User: Which surface does this nanobody cover on its target, a RelE/ParE family toxin from a type II toxin-antitoxin system of Treponema?

Target: MEVEKKIHADFFKTEQNNEPVRDFLKALSPEDKKSVGADIMAVEMSWPIGYPMVRKLDTDLWEVRTGISDKRIGRIMFTVSGNTMILLDLFDNCVVE

Starting nanobody: EVQLVESGGGLVQAGGSLRLFCAASGFTFSKAIMAWLRQAPGKRREWVALINRQGFAYYADSVKDRFTISRDNAKNTVSLQMNSLKPEDTAIYFCARLADFDDVLWGQGTQVTVSS

Predicted structure:
Amino acid sequence: MEVEKKIHADFFKTEQNNEPVRDFLKALSPEDKKSVGADIMAVEMSWPIGYPMVRKLDTDLWEVRTGISDKRIGRIMFTVSGNTMILLDLFDNCVVE
Amino acid sequence: EVQLVESGGGLVQAGGSLRLFCAASGFTFSKAIMAWLRQAPGKRREWVALINRQGFAYYADSVKDRFTISRDNAKNTVSLQMNSLKPEDTAIYFCARLADFDDVLWGQGTQVTVSS
Repeated sequence: MEVEKKIHADFFKTEQNNEPVRDFLKALSPEDKKSVGADIMAVEMSWPIGYPMVRKLDTDLWEVRTGISDKRIGRIMFTVSGNTMILLDLFDNCVVE
Repeated sequence: EVQLVESGGGLVQAGGSLRLFCAASGFTFSKAIMAWLRQAPGKRREWVALINRQGFAYYADSVKDRFTISRDNAKNTVSLQMNSLKPEDTAIYFCARLADFDDVLWGQGTQVTVSS
């Protein structure tokens, strides 16, 4: 039984044929990949959605925060074109205590 | 085995209130994104409310300011307080866990009927 999505995620491909977000996800452990996938699915299902899960950075530019592990926070930049959530790039910060 | 069991549905008059409960088992509840969805007769299933791992809540425009989602990680429950109910809120309400991209688990649902 499928849930209705407001927008559908897709991976951006650079002029050099790189897909930064796809490549980052492939390098994660299975558990971390699932955690990021759940965060993306939450945005797809509930769009438009705001702070603190999603932050608007500029016109047509947003950032979704995803917990990759207990000590890492991923920030995935995306834009929305029609019904497509285009995953542009990802930044990964360690949380130092 | 992962299970979600909804309860608290029933018949209520317009303007009334109901509180739905969802008991969860079989997974690490505190790490899960939880949601409520609903399906009215002849309509597609729509999201109603979502609560992230840290307890921040998000609502569909149609229910904002009337419904409140909350979670209790000690009891592995998520609840939905529904106030100022309208006939258009009539639906089967489903508790859901978002596990992965396109991987959603939901329960059997609980019927909410709002009469005029």

Expert: It covers the target's helix from Lys34 to Ser46, the loop from Ile49 to Met53, and the N-terminus. Numbering runs sequentially along each chain, without an antibody scheme. All structures and binding effects here are computed, and only experiments could confirm them.

User: The first candidate combines A35I and V104K. Binder Ala35 in CDR1 grazes target Met45, and Val104 in CDR3 rests on target Val3 and Met41. Is the pair positive, negative, or null for affinity?

Expert: Strongly negative, by prediction, and no reliable binding pose emerges. Lysine may put a charge in a greasy patch, or isoleucine may crowd Met45, but their effects cannot be separated. The starting design remains the running best.

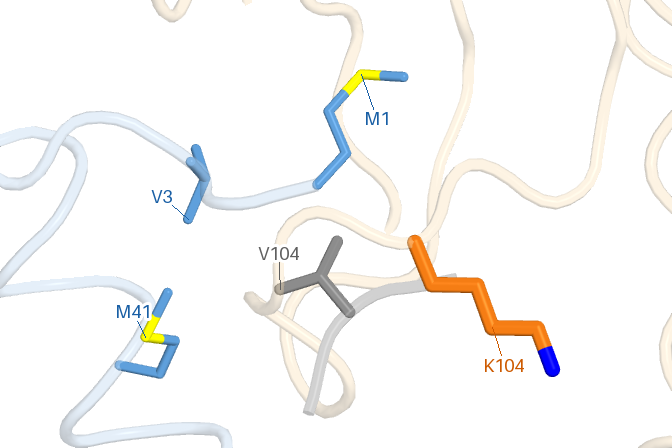
V104K, laid onto the earlier pose, near target Met1, Val3 and Met41, with the old side chain gray, the new one orange and target residues blue. The close-ups each come from a single predicted structure, whose polar contacts are dashed; a bond that most other predictions lack is treated as absent in the text.

User: Binder Gln54 and Ala57, in CDR2, make no lasting target contact. Should I expect Q54E with A57P to leave binding intact, or change it?

Expert: Expect a change for the better, so both substitutions enter the running best. Neither new residue holds on to the target, so contacts don't explain the gain. Proline might stiffen the loop, but that is a guess.

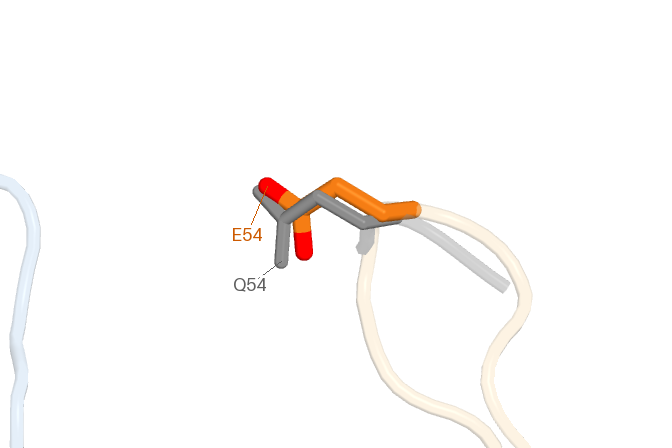
Q54E, with no target residue near enough to draw.

User: In CDR3, binder Leu98 lies against target Met41, Ala42 and Met45, and Phe101 against target Leu25, Gly37 and Ile40. Which direction does binding move with L98F and F101L?

Expert: Downward, in the prediction. Phe98 adds target Ala38. Leu101 gains a backbone hydrogen bond to target Gly37 but loses Leu25, and binder Tyr58 loses packing against target Met53. Leucine's shorter reach may matter, though either substitution could be responsible.

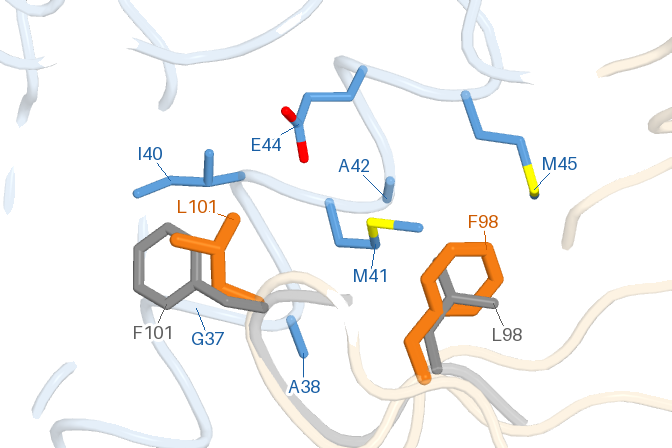
F101L and L98F beside target Gly37, Ala38, Ile40, Met41, Ala42 and Met45.

User: Binder Tyr58 in CDR2 sits against target Ile49, Pro52 and Met53, and hydrogen-bonds to the Met53 backbone. Verdict on Y58N?

Expert: Predicted to be detrimental. Asparagine keeps only the Ile49 contact. It is probably too short to cover this loop and reach its backbone as tyrosine does.

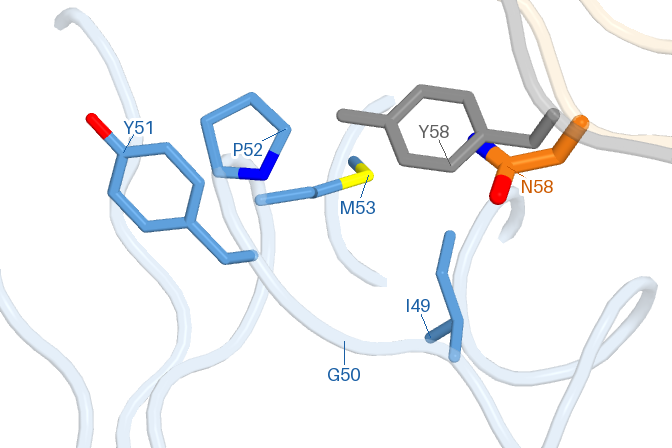
Y58N beside the target loop from Ile49 to Met53.

User: Binder Asp102 in CDR3 forms a salt bridge with target Lys5, but is also near the like-charged Glu44. Does D102V give tighter, looser, or the same binding?

Expert: Looser, as modelled. Valine forfeits the salt bridge and only brushes target Met41. The attraction to Lys5 seems to outweigh any repulsion from Glu44.

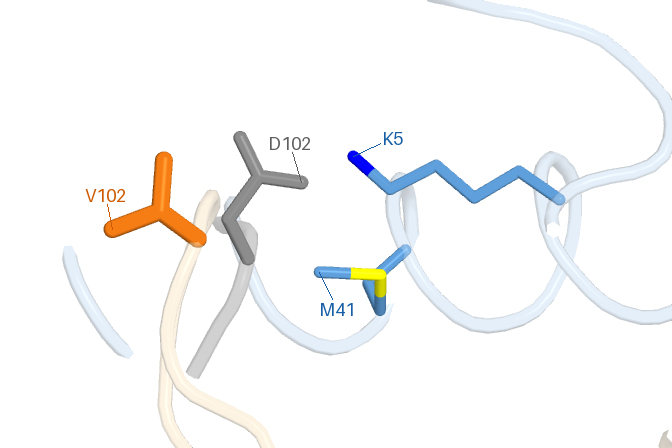
D102V with target Lys5 and Met41.

User: Binder Phe56 in CDR2 leans on target Pro52, and Val104 on target Val3 and Met41. How do F56N and V104I rate for affinity?

Expert: Null, most likely, as predicted binding hardly moves, and neither is kept. Asn56 still meets Pro52, while Ile104 keeps Met41 but not Val3. Both changes seem tolerated, unless they offset each other.

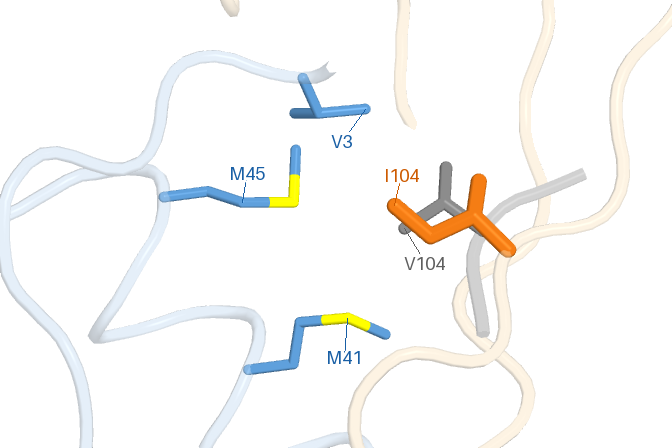
V104I near target Val3, Met41 and Met45.

User: Binder Tyr58 holds the target's Ile49 to Met53 loop, and Asp100 in CDR3 lies against target Lys34. Should I expect Y58F with D100H to change binding?

Expert: Yes, expect a change for the worse. Phe58 preserves the packing but lacks the hydroxyl for the bond to Met53. His100 stays on Lys34, while binder Leu98 gains target Ala38 and Phe101 loses target Gly37. The missing hydrogen bond is a plausible cost, but so is histidine's bulk.

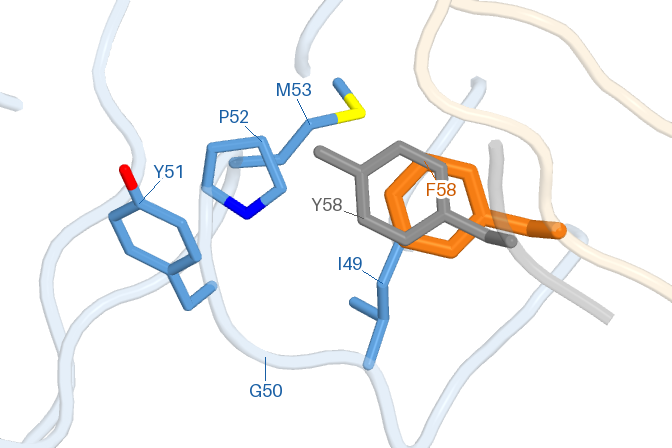
Y58F beside target Ile49, Pro52 and Met53.

User: Binder Ile33 in CDR1 touches target Ala38 and Asp39, and Asp100 touches target Lys34. Which way does binding go with I33T and D100E?

Expert: Sharply downward in the prediction, with no dependable pose. Threonine may weaken the nonpolar contact with the helix, and glutamate may fit poorly, but there are no contacts to judge by.

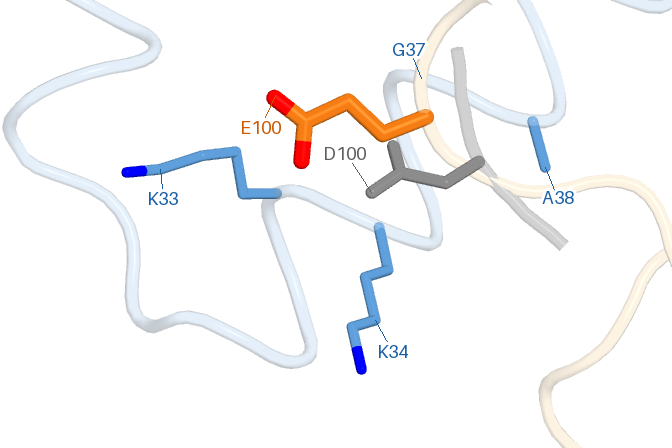
D100E near target Lys33, Lys34, Gly37 and Ala38.

User: What is the verdict on F56Y alone, where the binder's ring meets target Pro52?

Expert: Neutral, by prediction, so the running best stands. Tyrosine keeps the Pro52 contact, and its hydroxyl apparently finds no partner.

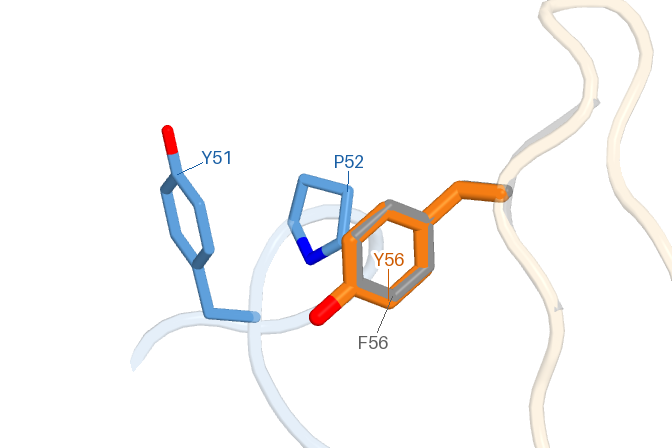
F56Y beside target Tyr51 and Pro52.

User: D100G removes the binder side chain that rests on target Lys34. Tighter, looser, or the same?

Expert: Tighter, as computed, and it joins the running best. Glycine lightly touches target Lys34, Gly37, Ala38 and Met41. Having no side chain and a more flexible backbone may let CDR3 settle against the helix.

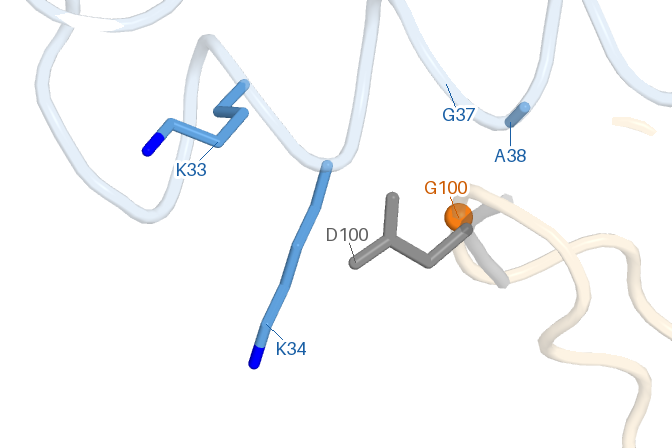
D100G with target Lys33, Lys34, Gly37 and Ala38.

User: Binder Tyr58 covers target Ile49, Pro52 and Met53, and Phe101 reaches target Leu25, Gly37 and Ile40. How would you rate Y58R with F101L?

Expert: Strongly negative for predicted affinity. Arg58 keeps Ile49 and hydrogen-bonds to the backbone of target Gly50 and Tyr51, but gives up Pro52 and Met53. Leu101 again misses Leu25, and binder Leu98 loses target Met41. In the framework, Leu37 gains target Met45 and Arg44 a salt bridge to target Glu2. These gains apparently cannot make up for removing both aromatic rings.

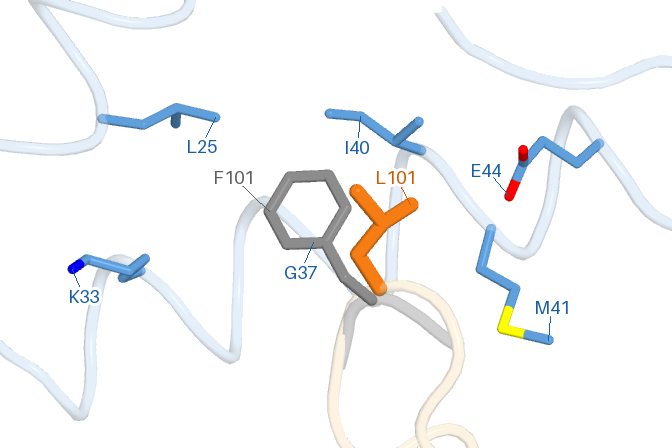
F101L among target Leu25, Gly37, Ile40 and Met41.

User: Binder Phe56 touches target Pro52, and Asp102 pairs with target Lys5. Do F56H and D102V leave binding intact?

Expert: They are predicted to change it for the worse. His56 retains Pro52, while Val102 only skims target Met41. Since D102V is also unfavorable alone, the broken salt bridge is the likelier cause.

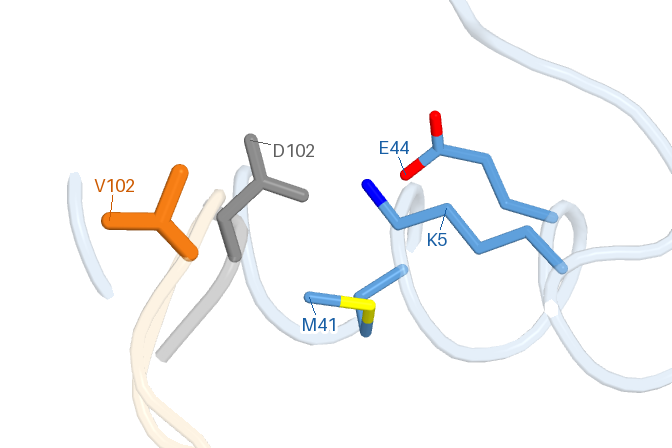
D102V near target Lys5, Met41 and Glu44.

User: In the running best, binder Phe101 contacts target Leu25, Gly37 and Ile40, and Val104 only Met41. Where does binding move with F101P and V104I?

Expert: Far downward, as modelled. Pro101 retains only Gly37, while Ile104 touches both Met41 and target Val3. V104I appeared earlier in a neutral pair, so suspicion falls on proline, which removes the ring's reach and constrains the backbone.

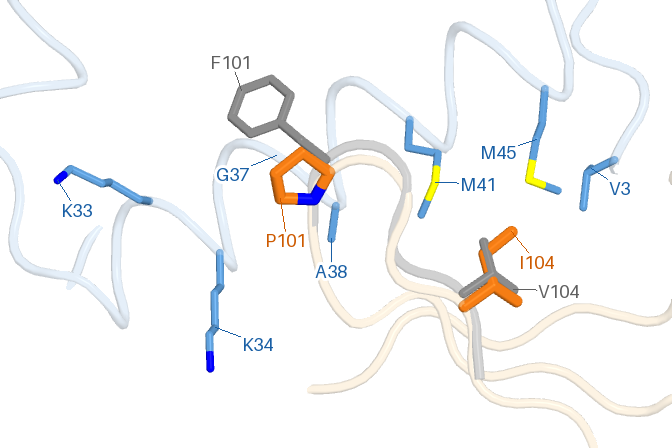
F101P and V104I near target Val3, Gly37, Met41 and Met45.

User: Verdict on F101M alone, replacing that same ring against target Leu25, Gly37 and Ile40?

Expert: Detrimental, the prediction says. Methionine keeps Gly37 and Ile40 but not Leu25. Binder Arg44 gains a salt bridge to target Glu2, and Tyr58 loses packing on target Met53. Being hydrophobic seems insufficient here, as every replacement so far misses Leu25.

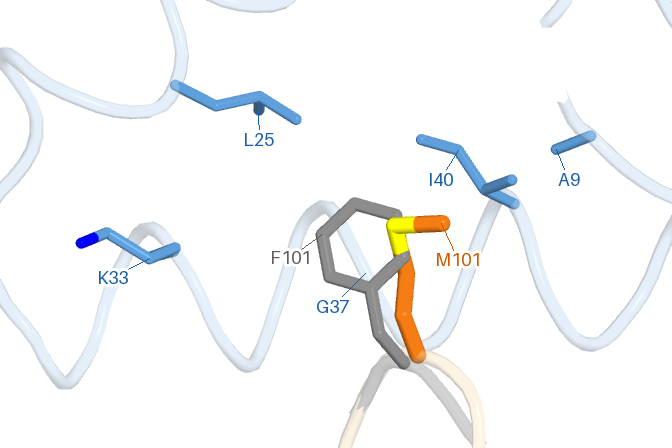
F101M with target Leu25, Gly37 and Ile40.

User: In CDR2, binder Leu50 sits on target Ala42, and Asn52 grazes target Pro52 and Met53. Is binding tighter, looser, or the same with L50I and N52D?

Expert: Predicted tighter, and both pass into the running best. Ile50 stays on Ala42, and Asp52 just brushes Pro52. Binder Leu37 gains target Met45, while Leu98 loses target Met41. These small shifts don't clearly explain the gain, and neither substitution can take the credit alone.

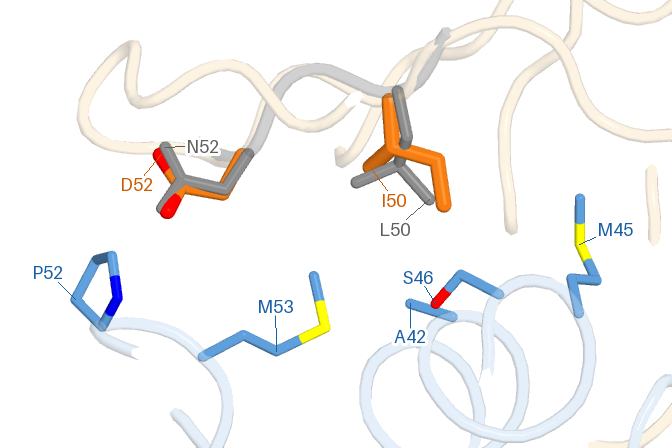
L50I and N52D near target Ala42, Met45, Pro52 and Met53.

User: Binder Phe56 rests on target Pro52, and Gly100 skims the target helix from Lys34 to Met41. Are F56M and G100E positive, negative, or null?

Expert: Negative, most likely, in the model. Met56 keeps Pro52. Glu100 contacts target Lys33 and Lys34 and hydrogen-bonds to the Lys34 backbone, but binder Phe101 loses target Gly37. The added side chain may be nudging its neighbor out of place.

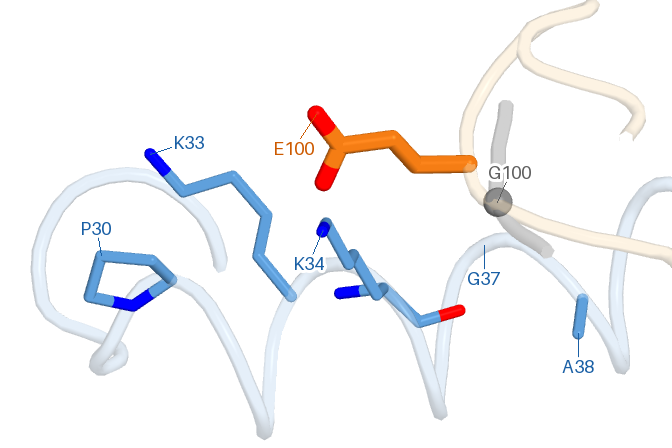
G100E beside target Lys33, Lys34, Gly37 and Ala38.

User: Should I expect F56M with D102W to change binding? The old residues touch target Pro52 and pair with target Lys5, respectively.

Expert: Expect a large change for the worse. Met56 holds Pro52, but Trp102 finds no stable contact. Binder Trp47 gains a hydrogen bond to the target Met45 backbone and Val104 regains target Val3, while Leu37 loses Met45. Losing the salt bridge probably contributes, perhaps along with tryptophan's bulk.

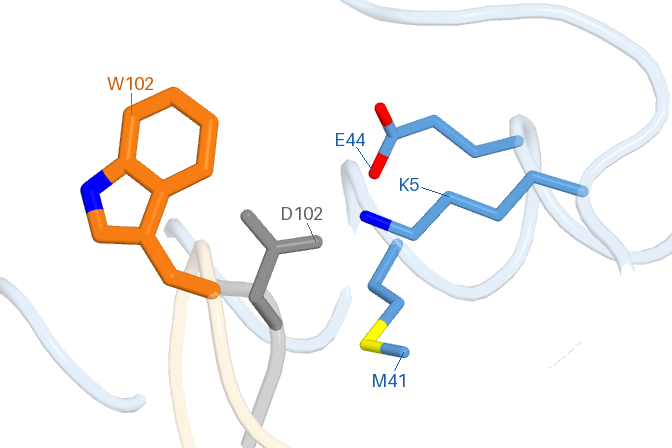
D102W near target Lys5, Met41 and Glu44.

User: Which direction does binding move with G100E alone, where glycine lightly touches target Lys34, Gly37, Ala38 and Met41?

Expert: Downward, as computed. Glutamate contacts target Lys33 and binder Ile50 gains target Met45, but Phe101 loses target Leu25, Gly37 and Ile40. This supports the idea that a long side chain at 100 dislodges the neighboring ring.

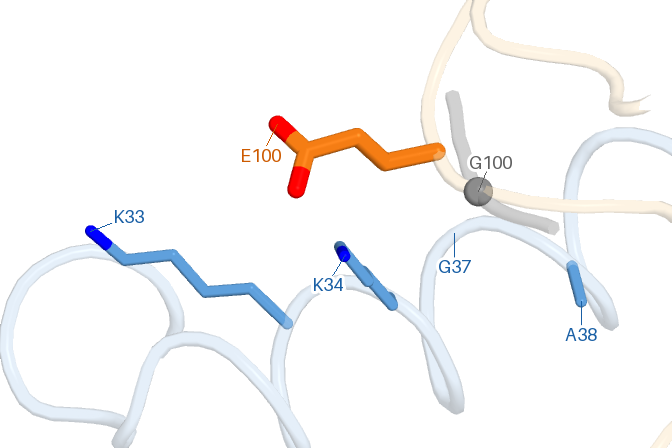
G100E with target Lys33, Lys34, Gly37 and Ala38.

User: Binder Phe56 meets target Pro52, and Ala99 in CDR3 brushes target Lys34 and Ala38. Verdict on F56N with A99S?

Expert: Neutral in the prediction, so neither is kept. Both positions retain their contacts, while binder Trp106 gains target Met1 and Val104 loses target Met41. Asparagine and serine seem adequate for these modest roles.

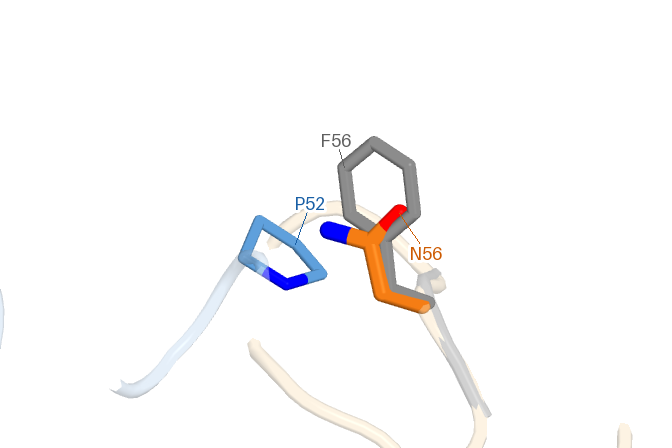
F56N beside target Pro52.

User: Which design is best overall?

Expert: The one carrying L50I, N52D, Q54E, A57P and D100G. It is predicted to bind far better than the start, with a confidently modelled interface.

Final nanobody: EVQLVESGGGLVQAGGSLRLFCAASGFTFSKAIMAWLRQAPGKRREWVAIIDREGFPYYADSVKDRFTISRDNAKNTVSLQMNSLKPEDTAIYFCARLAGFDDVLWGQGTQVTVSS

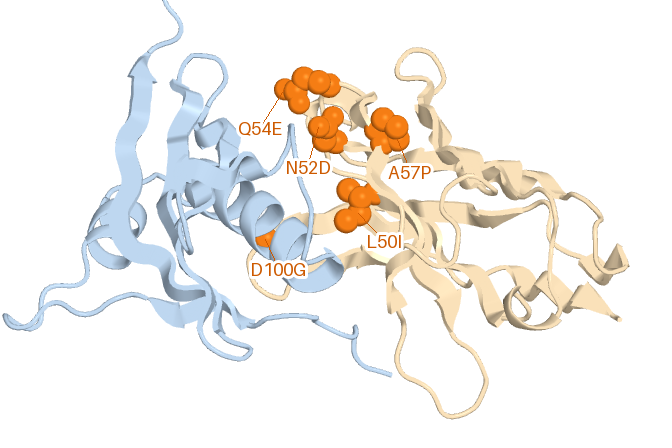
The whole final complex, with the target pale blue, the binder pale orange and side chains that differ from the start as orange spheres.

User: What does this target want from a binder?

Expert: The predictions favor phenylalanine at binder position 101, reaching target Leu25 and Ile40, with glycine beside it at 100. They favor aspartate at 102 for target Lys5, and tyrosine at 58 to cover the Ile49 to Met53 loop and bond to its backbone.

Binder Ile33, Trp47, Ile50 and Leu98 give the target helix a nonpolar partner, and Val104 covers target Met41. Binder Arg53 pairs with target Asp39, though it is never varied. Position 56 seems tolerant, while Ile50 with Asp52, and Glu54 with Pro57, are supported only as pairs.

The predictions argue against long side chains at 100, replacing the rings at 58 or 101, and hydrophobic residues at 102. With less certainty, they also disfavor lysine at 104 and threonine at 33.